# A helical minibinder against phenol hydroxylase P5 protein

A phenylalanine on a short helix was the most distinctive residue of this site on the target, phenol hydroxylase P5 protein. Beside its aromatic ring ran a loop rich in small residues, and a 63-residue minibinder lay across both.

Target sequence: MSKLIFENNDEEIELEVGASIAEVCEEQGVPFACTEGVCGTCVIEVVEGEDNLTDPTQEEEDFLGPGVTDERLACQCRIKDGTVKVRF

Starting binder: SSAEEEYEKHKDHIDAIMPNLRRIVRRHRELGEVDEIRDLLTEALRKAFPAAVVDIIISMLFS

Here is the predicted structure of the unmutated complex.
Amino acid sequence: MSKLIFENNDEEIELEVGASIAEVCEEQGVPFACTEGVCGTCVIEVVEGEDNLTDPTQEEEDFLGPGVTDERLACQCRIKDGTVKVRF
Amino acid sequence: SSAEEEYEKHKDHIDAIMPNLRRIVRRHRELGEVDEIRDLLTEALRKAFPAAVVDIIISMLFS
Repeated sequence: MSKLIFENNDEEIELEVGASIAEVCEEQGVPFACTEGVCGTCVIEVVEGEDNLTDPTQEEEDFLGPGVTDERLACQCRIKDGTVKVRF
Repeated sequence: SSAEEEYEKHKDHIDAIMPNLRRIVRRHRELGEVDEIRDLLTEALRKAFPAAVVDIIISMLFS
């Protein structure tokens, strides 16, 4: 099992290995503009465990700009293993 | 106008996403790549809002 922690309220959510974090992030209050794809609005800051998320996608680079490593789009992330802590 | 009335129907949702949209635009202005991000955001937002509302949002971001 993997764990996603929200620094905003110290909420800890257990996720299966490889699970998308999008639905949990939206439930916690991360803003999503559209339900069908990438819209650029679901920005999260990764406080700890960046290596435990899947690699940034091209869509993330397009919206967030090249060279950004501490911000991700929640709709593009899966948790590979371990623990990830985010804030928004 | 009817575009402004339609905008008001989505205002709470737009207010929620606007800070992140402004941050994205600001970053691309610092990189000198404004035209590309304008097009990308326009296409993405049309998936969530009517075209008239998207025009208002884009105007607010790039004015």

All structures and binding outcomes described here were predicted by computation, and none was measured.

At the start, the binder's first helix ran from His13, beside target Ala33, to Leu31, beside target Pro66, with Arg23 and Arg27 forming salt bridges to target Glu71. On its second helix, Ile37, Leu40, Leu41 and Ala44 gathered around that phenylalanine, target Phe63. This design served as the first running best. Residues below belong to the binder unless assigned to the target.

## The face along the target's loop

Computed for His13→Leu + Asp39→Arg + Ala44→Leu: tighter binding to the target. Leu44 kept alanine's contacts with target Cys39 and Phe63 and also reached target Val38, plausibly filling spare hydrophobic space. Leu13 gave up histidine's hydrogen bond to the backbone of target Phe32 and lay against target Pro31 and Ala33, while Arg39, on the second helix, made no lasting contact.

Elsewhere, Ile24 settled onto target Phe63 and Leu64, Lys47 gained a hydrogen bond to the backbone of target Val38, and Asn20 and Leu21 left target Thr41. No edit could be credited alone, and all three were carried forward.

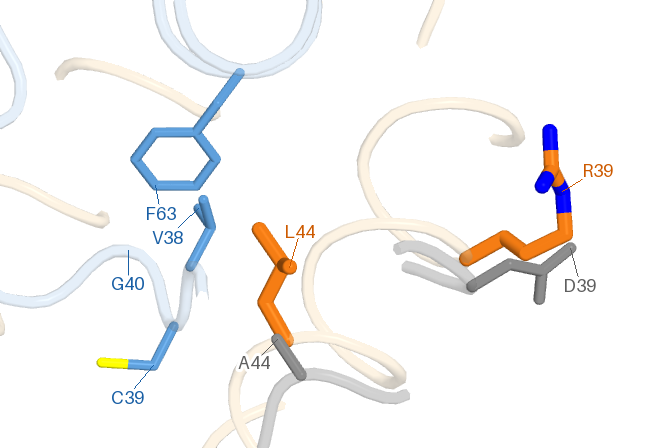
Ala44→Leu + Asp39→Arg with target Val38, Cys39, Gly40 and Phe63, showing old side chains in gray, new ones in orange and target residues in blue. The close-ups each come from a single predicted structure, whose polar contacts are dashed; the discussion ignores those that don't recur across predictions.

Next, Leu13→Arg + Ala16→Lys was examined. Predicted binding was greatly diminished, and the mutant could not be placed reliably on the target. On the first helix, Leu13 had rested against target Pro31 and Ala33, whereas Ala16 had no regular partner. Added positive charge may have suited this nonpolar edge poorly, and the pair was dropped.

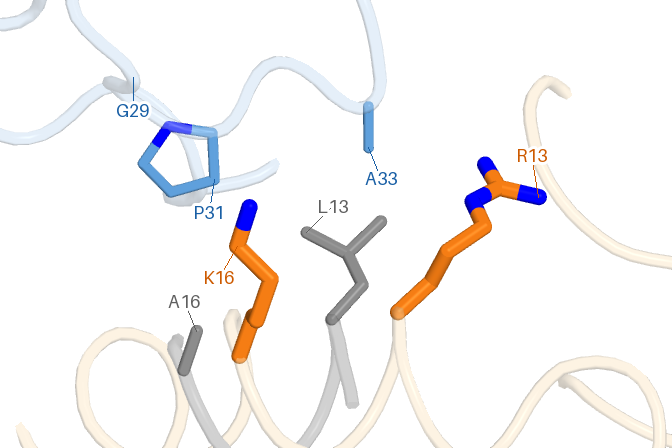
Leu13→Arg + Ala16→Lys with target Gly29, Pro31 and Ala33.

Against the running best, the Lys47→Glu + Ala48→Glu mutant lost heavily on predicted affinity. Lys47, ending the second helix, had bonded to the backbone of target Val38, and Ala48, in the following loop, had nestled against target Ala33 and Cys39. No dependable complex emerged, but glutamate's side chain cannot normally donate a hydrogen bond as lysine's can, and its charge is costly to bury. Neither edit was kept.

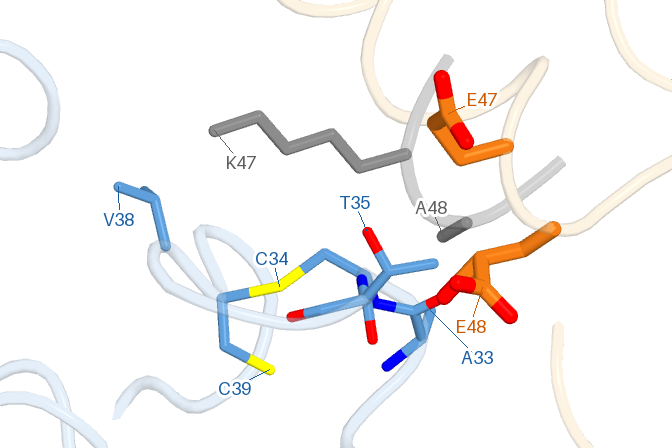
Lys47→Glu + Ala48→Glu with target Ala33, Cys34, Val38 and Cys39.

Introduced into the running best, Ala48→Leu + Phe49→Trp produced a large loss in modelled binding and was discarded. Ala48 had sat close to target Ala33 and Cys39, while its loop neighbor Phe49 only grazed that alanine. Enlarging both may have crowded the target's loop, although the mutant's position was too uncertain to show this.

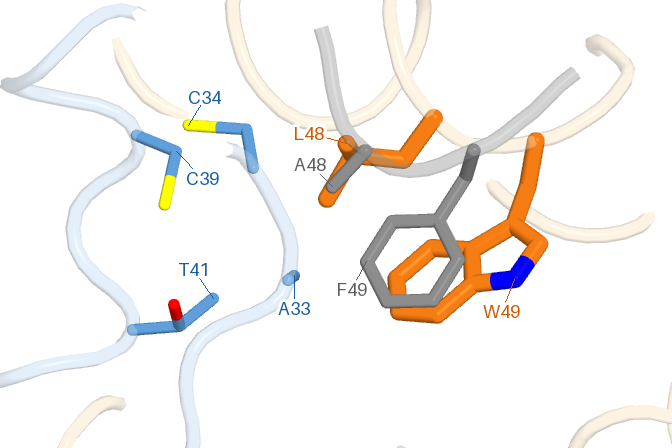
Ala48→Leu + Phe49→Trp with target Ala33, Cys34, Cys39 and Thr41.

With Leu41→Gly + Leu45→Val + Ala48→Val, binding was expected to be far poorer. Leu41 had leaned on target Phe63, Leu45 had brushed target Cys39, and Ala48 had met target Ala33 and Cys39. Their replacements could not be located with confidence. Glycine removes a side chain entirely and, like valine, favors a helix less than leucine does, so the second helix may have loosened. The loss could not be pinned on one edit, and the running best stood.

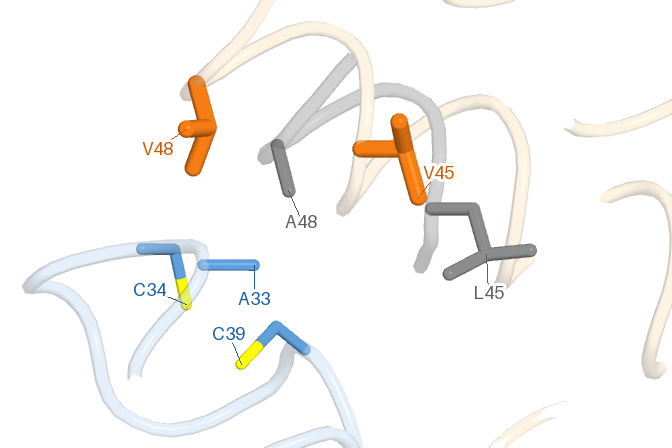
Leu45→Val + Ala48→Val with target Ala33, Cys34 and Cys39.

## The span between the target's loop and helix

The computed result for Ile17→Leu + His28→Ser + Phe49→Tyr was much weaker binding, with no trustworthy arrangement of the complex. On the first helix, Ile17 had covered target Pro31 and Thr41, and His28 had hydrogen-bonded to the backbone of target Phe63. Serine may have been too short to make that bond, but the reshaped side chain at 17 or the new hydroxyl at 49 could also have contributed. The mutant was set aside.

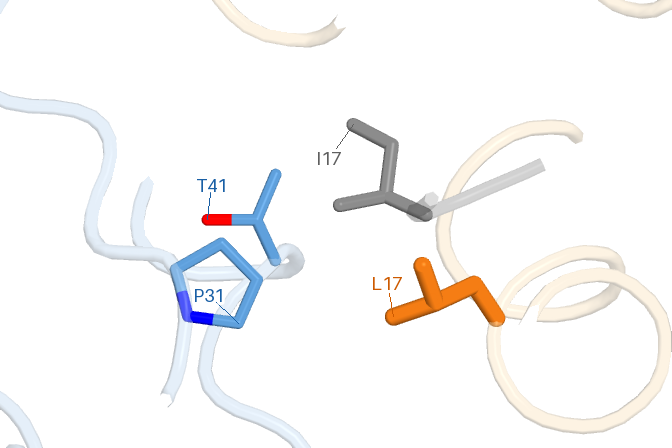
Ile17→Leu with target Pro31 and Thr41.

When Arg23→Met + Leu44→Trp was examined, predicted binding was sharply diminished. Methionine lacked the charge that had paired Arg23 with target Glu71, and tryptophan was perhaps too bulky for leucine's place among target Val38, Cys39 and Phe63. Without a reliable model of the complex, both explanations remained inferences. The running best was unchanged.

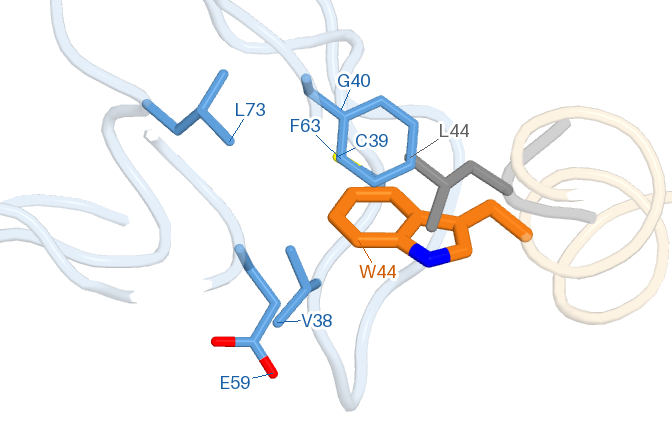
Leu44→Trp with target Val38, Cys39, Glu59, Phe63 and Leu73.

Against the running best, the Leu21→Phe + Ala48→Val mutant won on predicted affinity. Leu21, on the first helix, had only skimmed target Gly40 and Phe63, whereas Phe21 packed against both. Glycine leaves its backbone exposed, which probably offered a good surface for a flat ring. Val48 kept alanine's partners, target Ala33 and Cys39, so valine could be accommodated there. Although Leu13 lost its hold on target Pro31 and Ala33, both edits joined the running best.

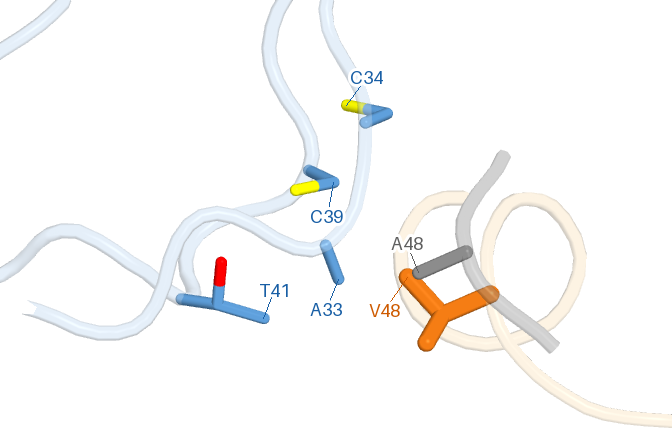
Ala48→Val with target Ala33, Cys34, Cys39 and Thr41.

## Around target Phe63

Introduced into the running best, His28→Leu produced a large loss in computed binding and left the binder's placement uncertain. Leucine's side chain could not replace histidine's hydrogen bond to the backbone of target Phe63. Because the edit came alone, it pointed directly to position 28, probably to that bond, and histidine was retained.

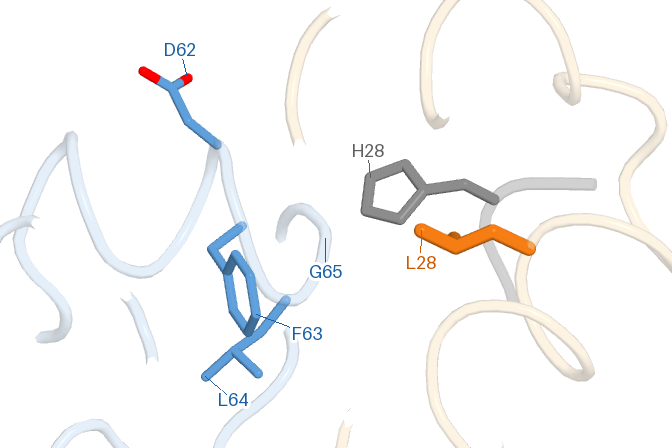
His28→Leu with target Asp62, Phe63, Leu64 and Gly65.

With Leu41→Val, binding to the target was expected to be better. Leu41 had pressed on target Phe63 from the second helix, while the shorter valine hardly reached it, and no contact was gained elsewhere. The contacts therefore did not explain the improvement. Val41 was carried forward.

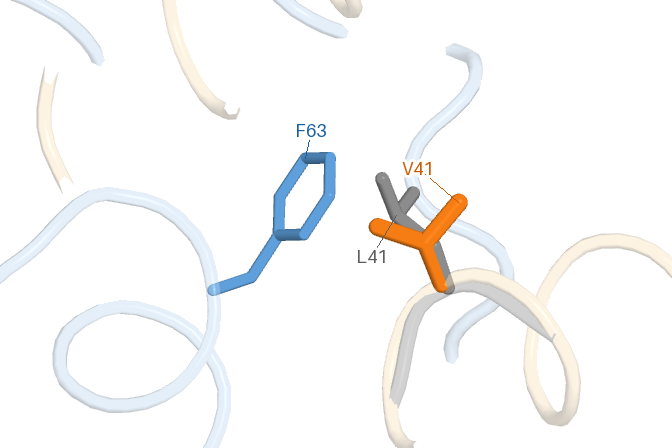
Leu41→Val with target Phe63.

## The rim and center of the interface

Computed for Asn20→Arg + Lys47→Asn: much weaker binding. Arg20, on the first helix, lay against target Val43 just as asparagine had. Asn47, however, lost lysine's hydrogen bond to the backbone of target Val38 and made only glancing contact with target Cys34 and Val38, while Ile17 slipped off target Pro31. Insufficient reach at 47 was a plausible cause, though not an isolated one. Both edits were dropped.

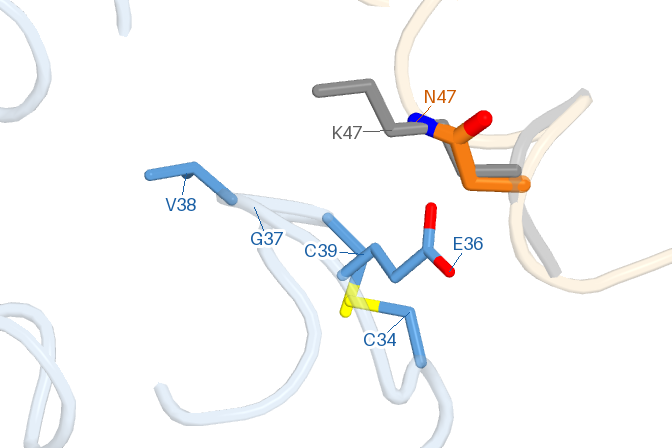
Lys47→Asn with target Cys34, Glu36, Gly37, Val38 and Cys39.

Next, Phe21→Ile + His28→Trp was examined. Modelled binding was greatly diminished, and no convincing complex formed. Isoleucine removed the ring that had covered target Gly40 and Phe63. Tryptophan can donate a hydrogen bond, but its larger frame may not have reproduced histidine's approach to the backbone of target Phe63. The running best stayed as it was.

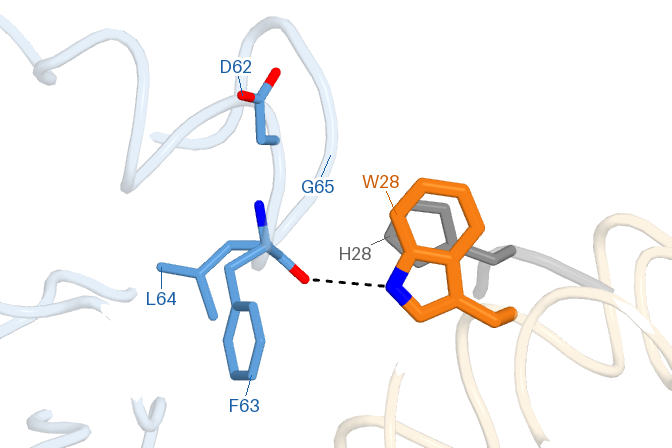
His28→Trp with target Asp62, Phe63, Leu64 and Gly65.

Against the running best, the Ser2→Pro + Val48→Pro mutant came out ahead on predicted affinity. Position 2, at the start of the first helix, had no persistent target contact before or after. Pro48 kept valine's contacts with target Ala33 and Cys39, and neighboring Lys47 now also packed against target Val38. Proline restricts the backbone and may have steadied the binder's loop, although the effects of the two edits were not separated. Both were kept.

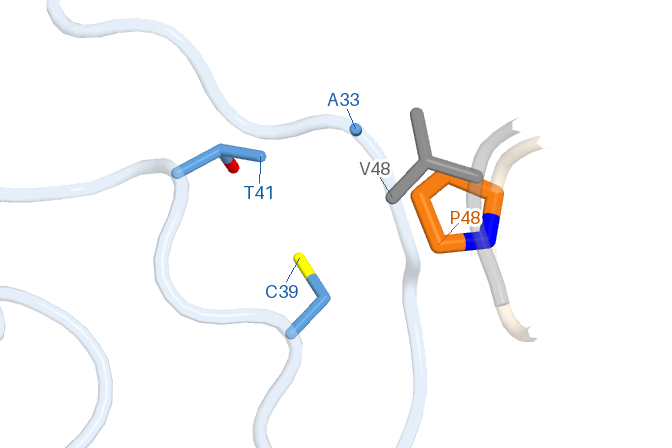
Val48→Pro with target Ala33, Cys39 and Thr41.

Introduced into the running best, Leu31→Arg + Leu44→Lys produced a loss in predicted binding. Arg31, at the end of the first helix, rested on target Pro66, which leucine had merely brushed. Lys44 still met target Cys39 and Phe63 but traded packing on target Val38 for a hydrogen bond to its backbone, while Lys47 lost its own bond there. The exchange probably did not repay the cost of putting a charge in a hydrophobic spot, and the pair was not adopted.

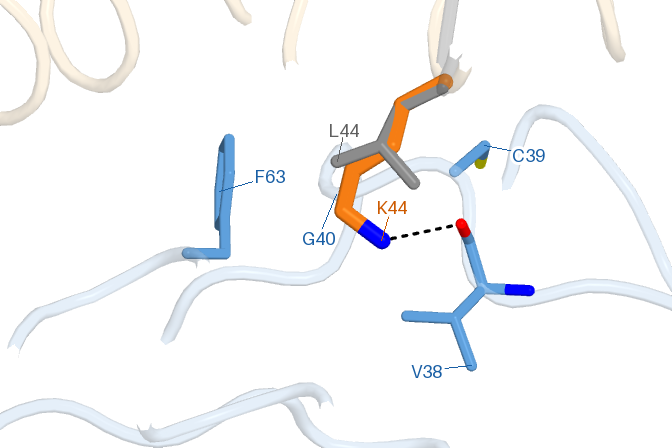
Leu44→Lys with target Val38, Cys39, Gly40 and Phe63.

## Along the binder's first helix

With Phe21→Leu, binding was expected to be far poorer. The restored leucine contacted target Phe63 but no longer covered target Gly40. This reversal isolated an edit that had arrived in a pair, supporting the idea that a ring spanning both target residues mattered in its own right. Phe21 stayed.

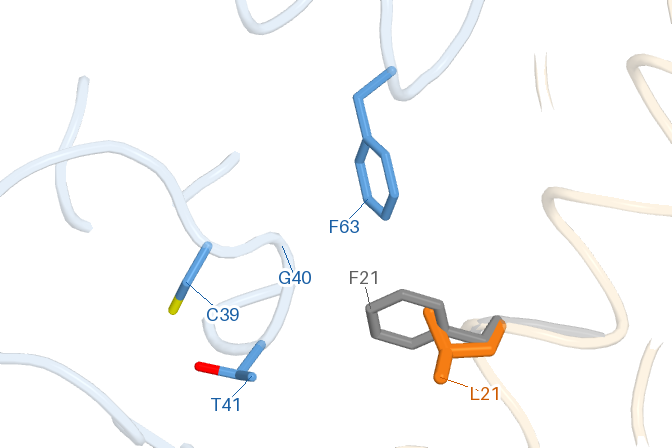
Phe21→Leu with target Cys39, Gly40, Thr41 and Phe63.

The computed result for Ile17→Lys + Arg23→Asn + Ile24→Leu was much weaker binding, and the new contacts could not be established. The edits put a charge where Ile17 had met target Pro31 and Thr41, removed a charged partner of target Glu71, and reshaped the side chain lying on target Phe63 and Leu64. Any of these could have contributed, and none was kept.

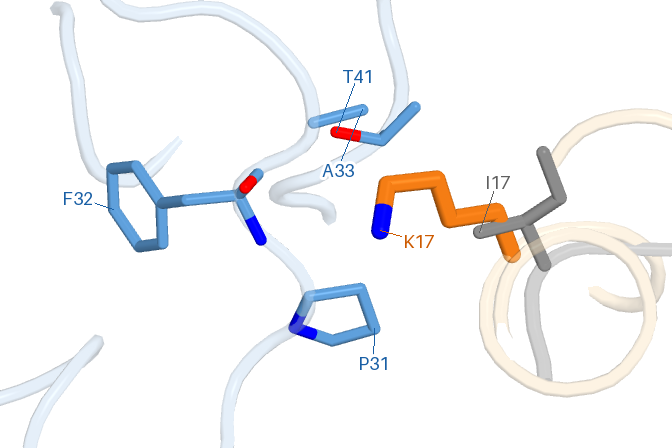
Ile17→Lys, with the mutant laid onto the earlier design's pose, beside target Pro31, Phe32, Ala33 and Thr41.

## The whole interface

The best design overall carried Ser2→Pro + His13→Leu + Leu21→Phe + Asp39→Arg + Leu41→Val + Ala44→Leu + Ala48→Pro. It was predicted to bind far better than the starting design, and its interface was modelled with confidence.

Final binder: SPAEEEYEKHKDLIDAIMPNFRRIVRRHRELGEVDEIRRLVTELLRKPFPAAVVDIIISMLFS

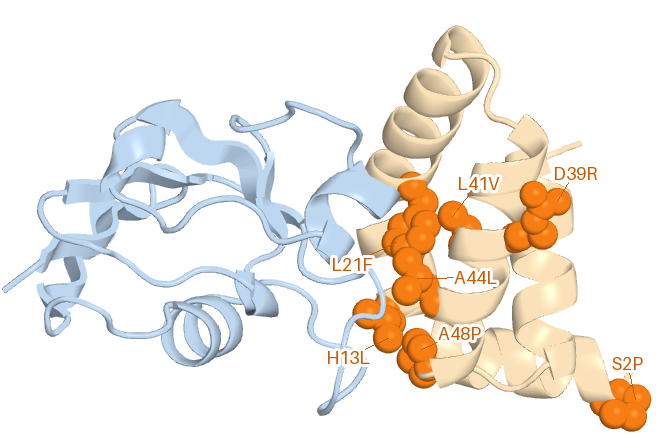
The whole final complex, with the target in pale blue, the binder in pale orange and side chains that differ from the start as orange spheres.

The predictions favored hydrophobic side chains around target Phe63: an aromatic ring at 21 that also covered target Gly40, isoleucine at 24, and leucines at 40 and 44. Valine was preferred to leucine at 41, for reasons the contacts left unclear. Along the target's loop, the favored design placed Ile17 against target Pro31 and Thr41 and a compact proline at 48 against target Ala33 and Cys39, while Asn20 rested on target Val43.

Around this center, the predictions favored polar side chains able to reach specific partners: His28 for the backbone of target Phe63, Lys47 for that of target Val38, and Arg23 and Arg27 for target Glu71, with Arg27 also bonding to the backbone of target Leu64. They argued most directly against leucine at 21 or 28. With less certainty, since those edits came in groups, they also argued against charge at 17, 44 or 48, a very bulky residue at 44, glycine at 41, enlarging 48 and 49 together, and removing the long, positively charged side chains at 23 and 47.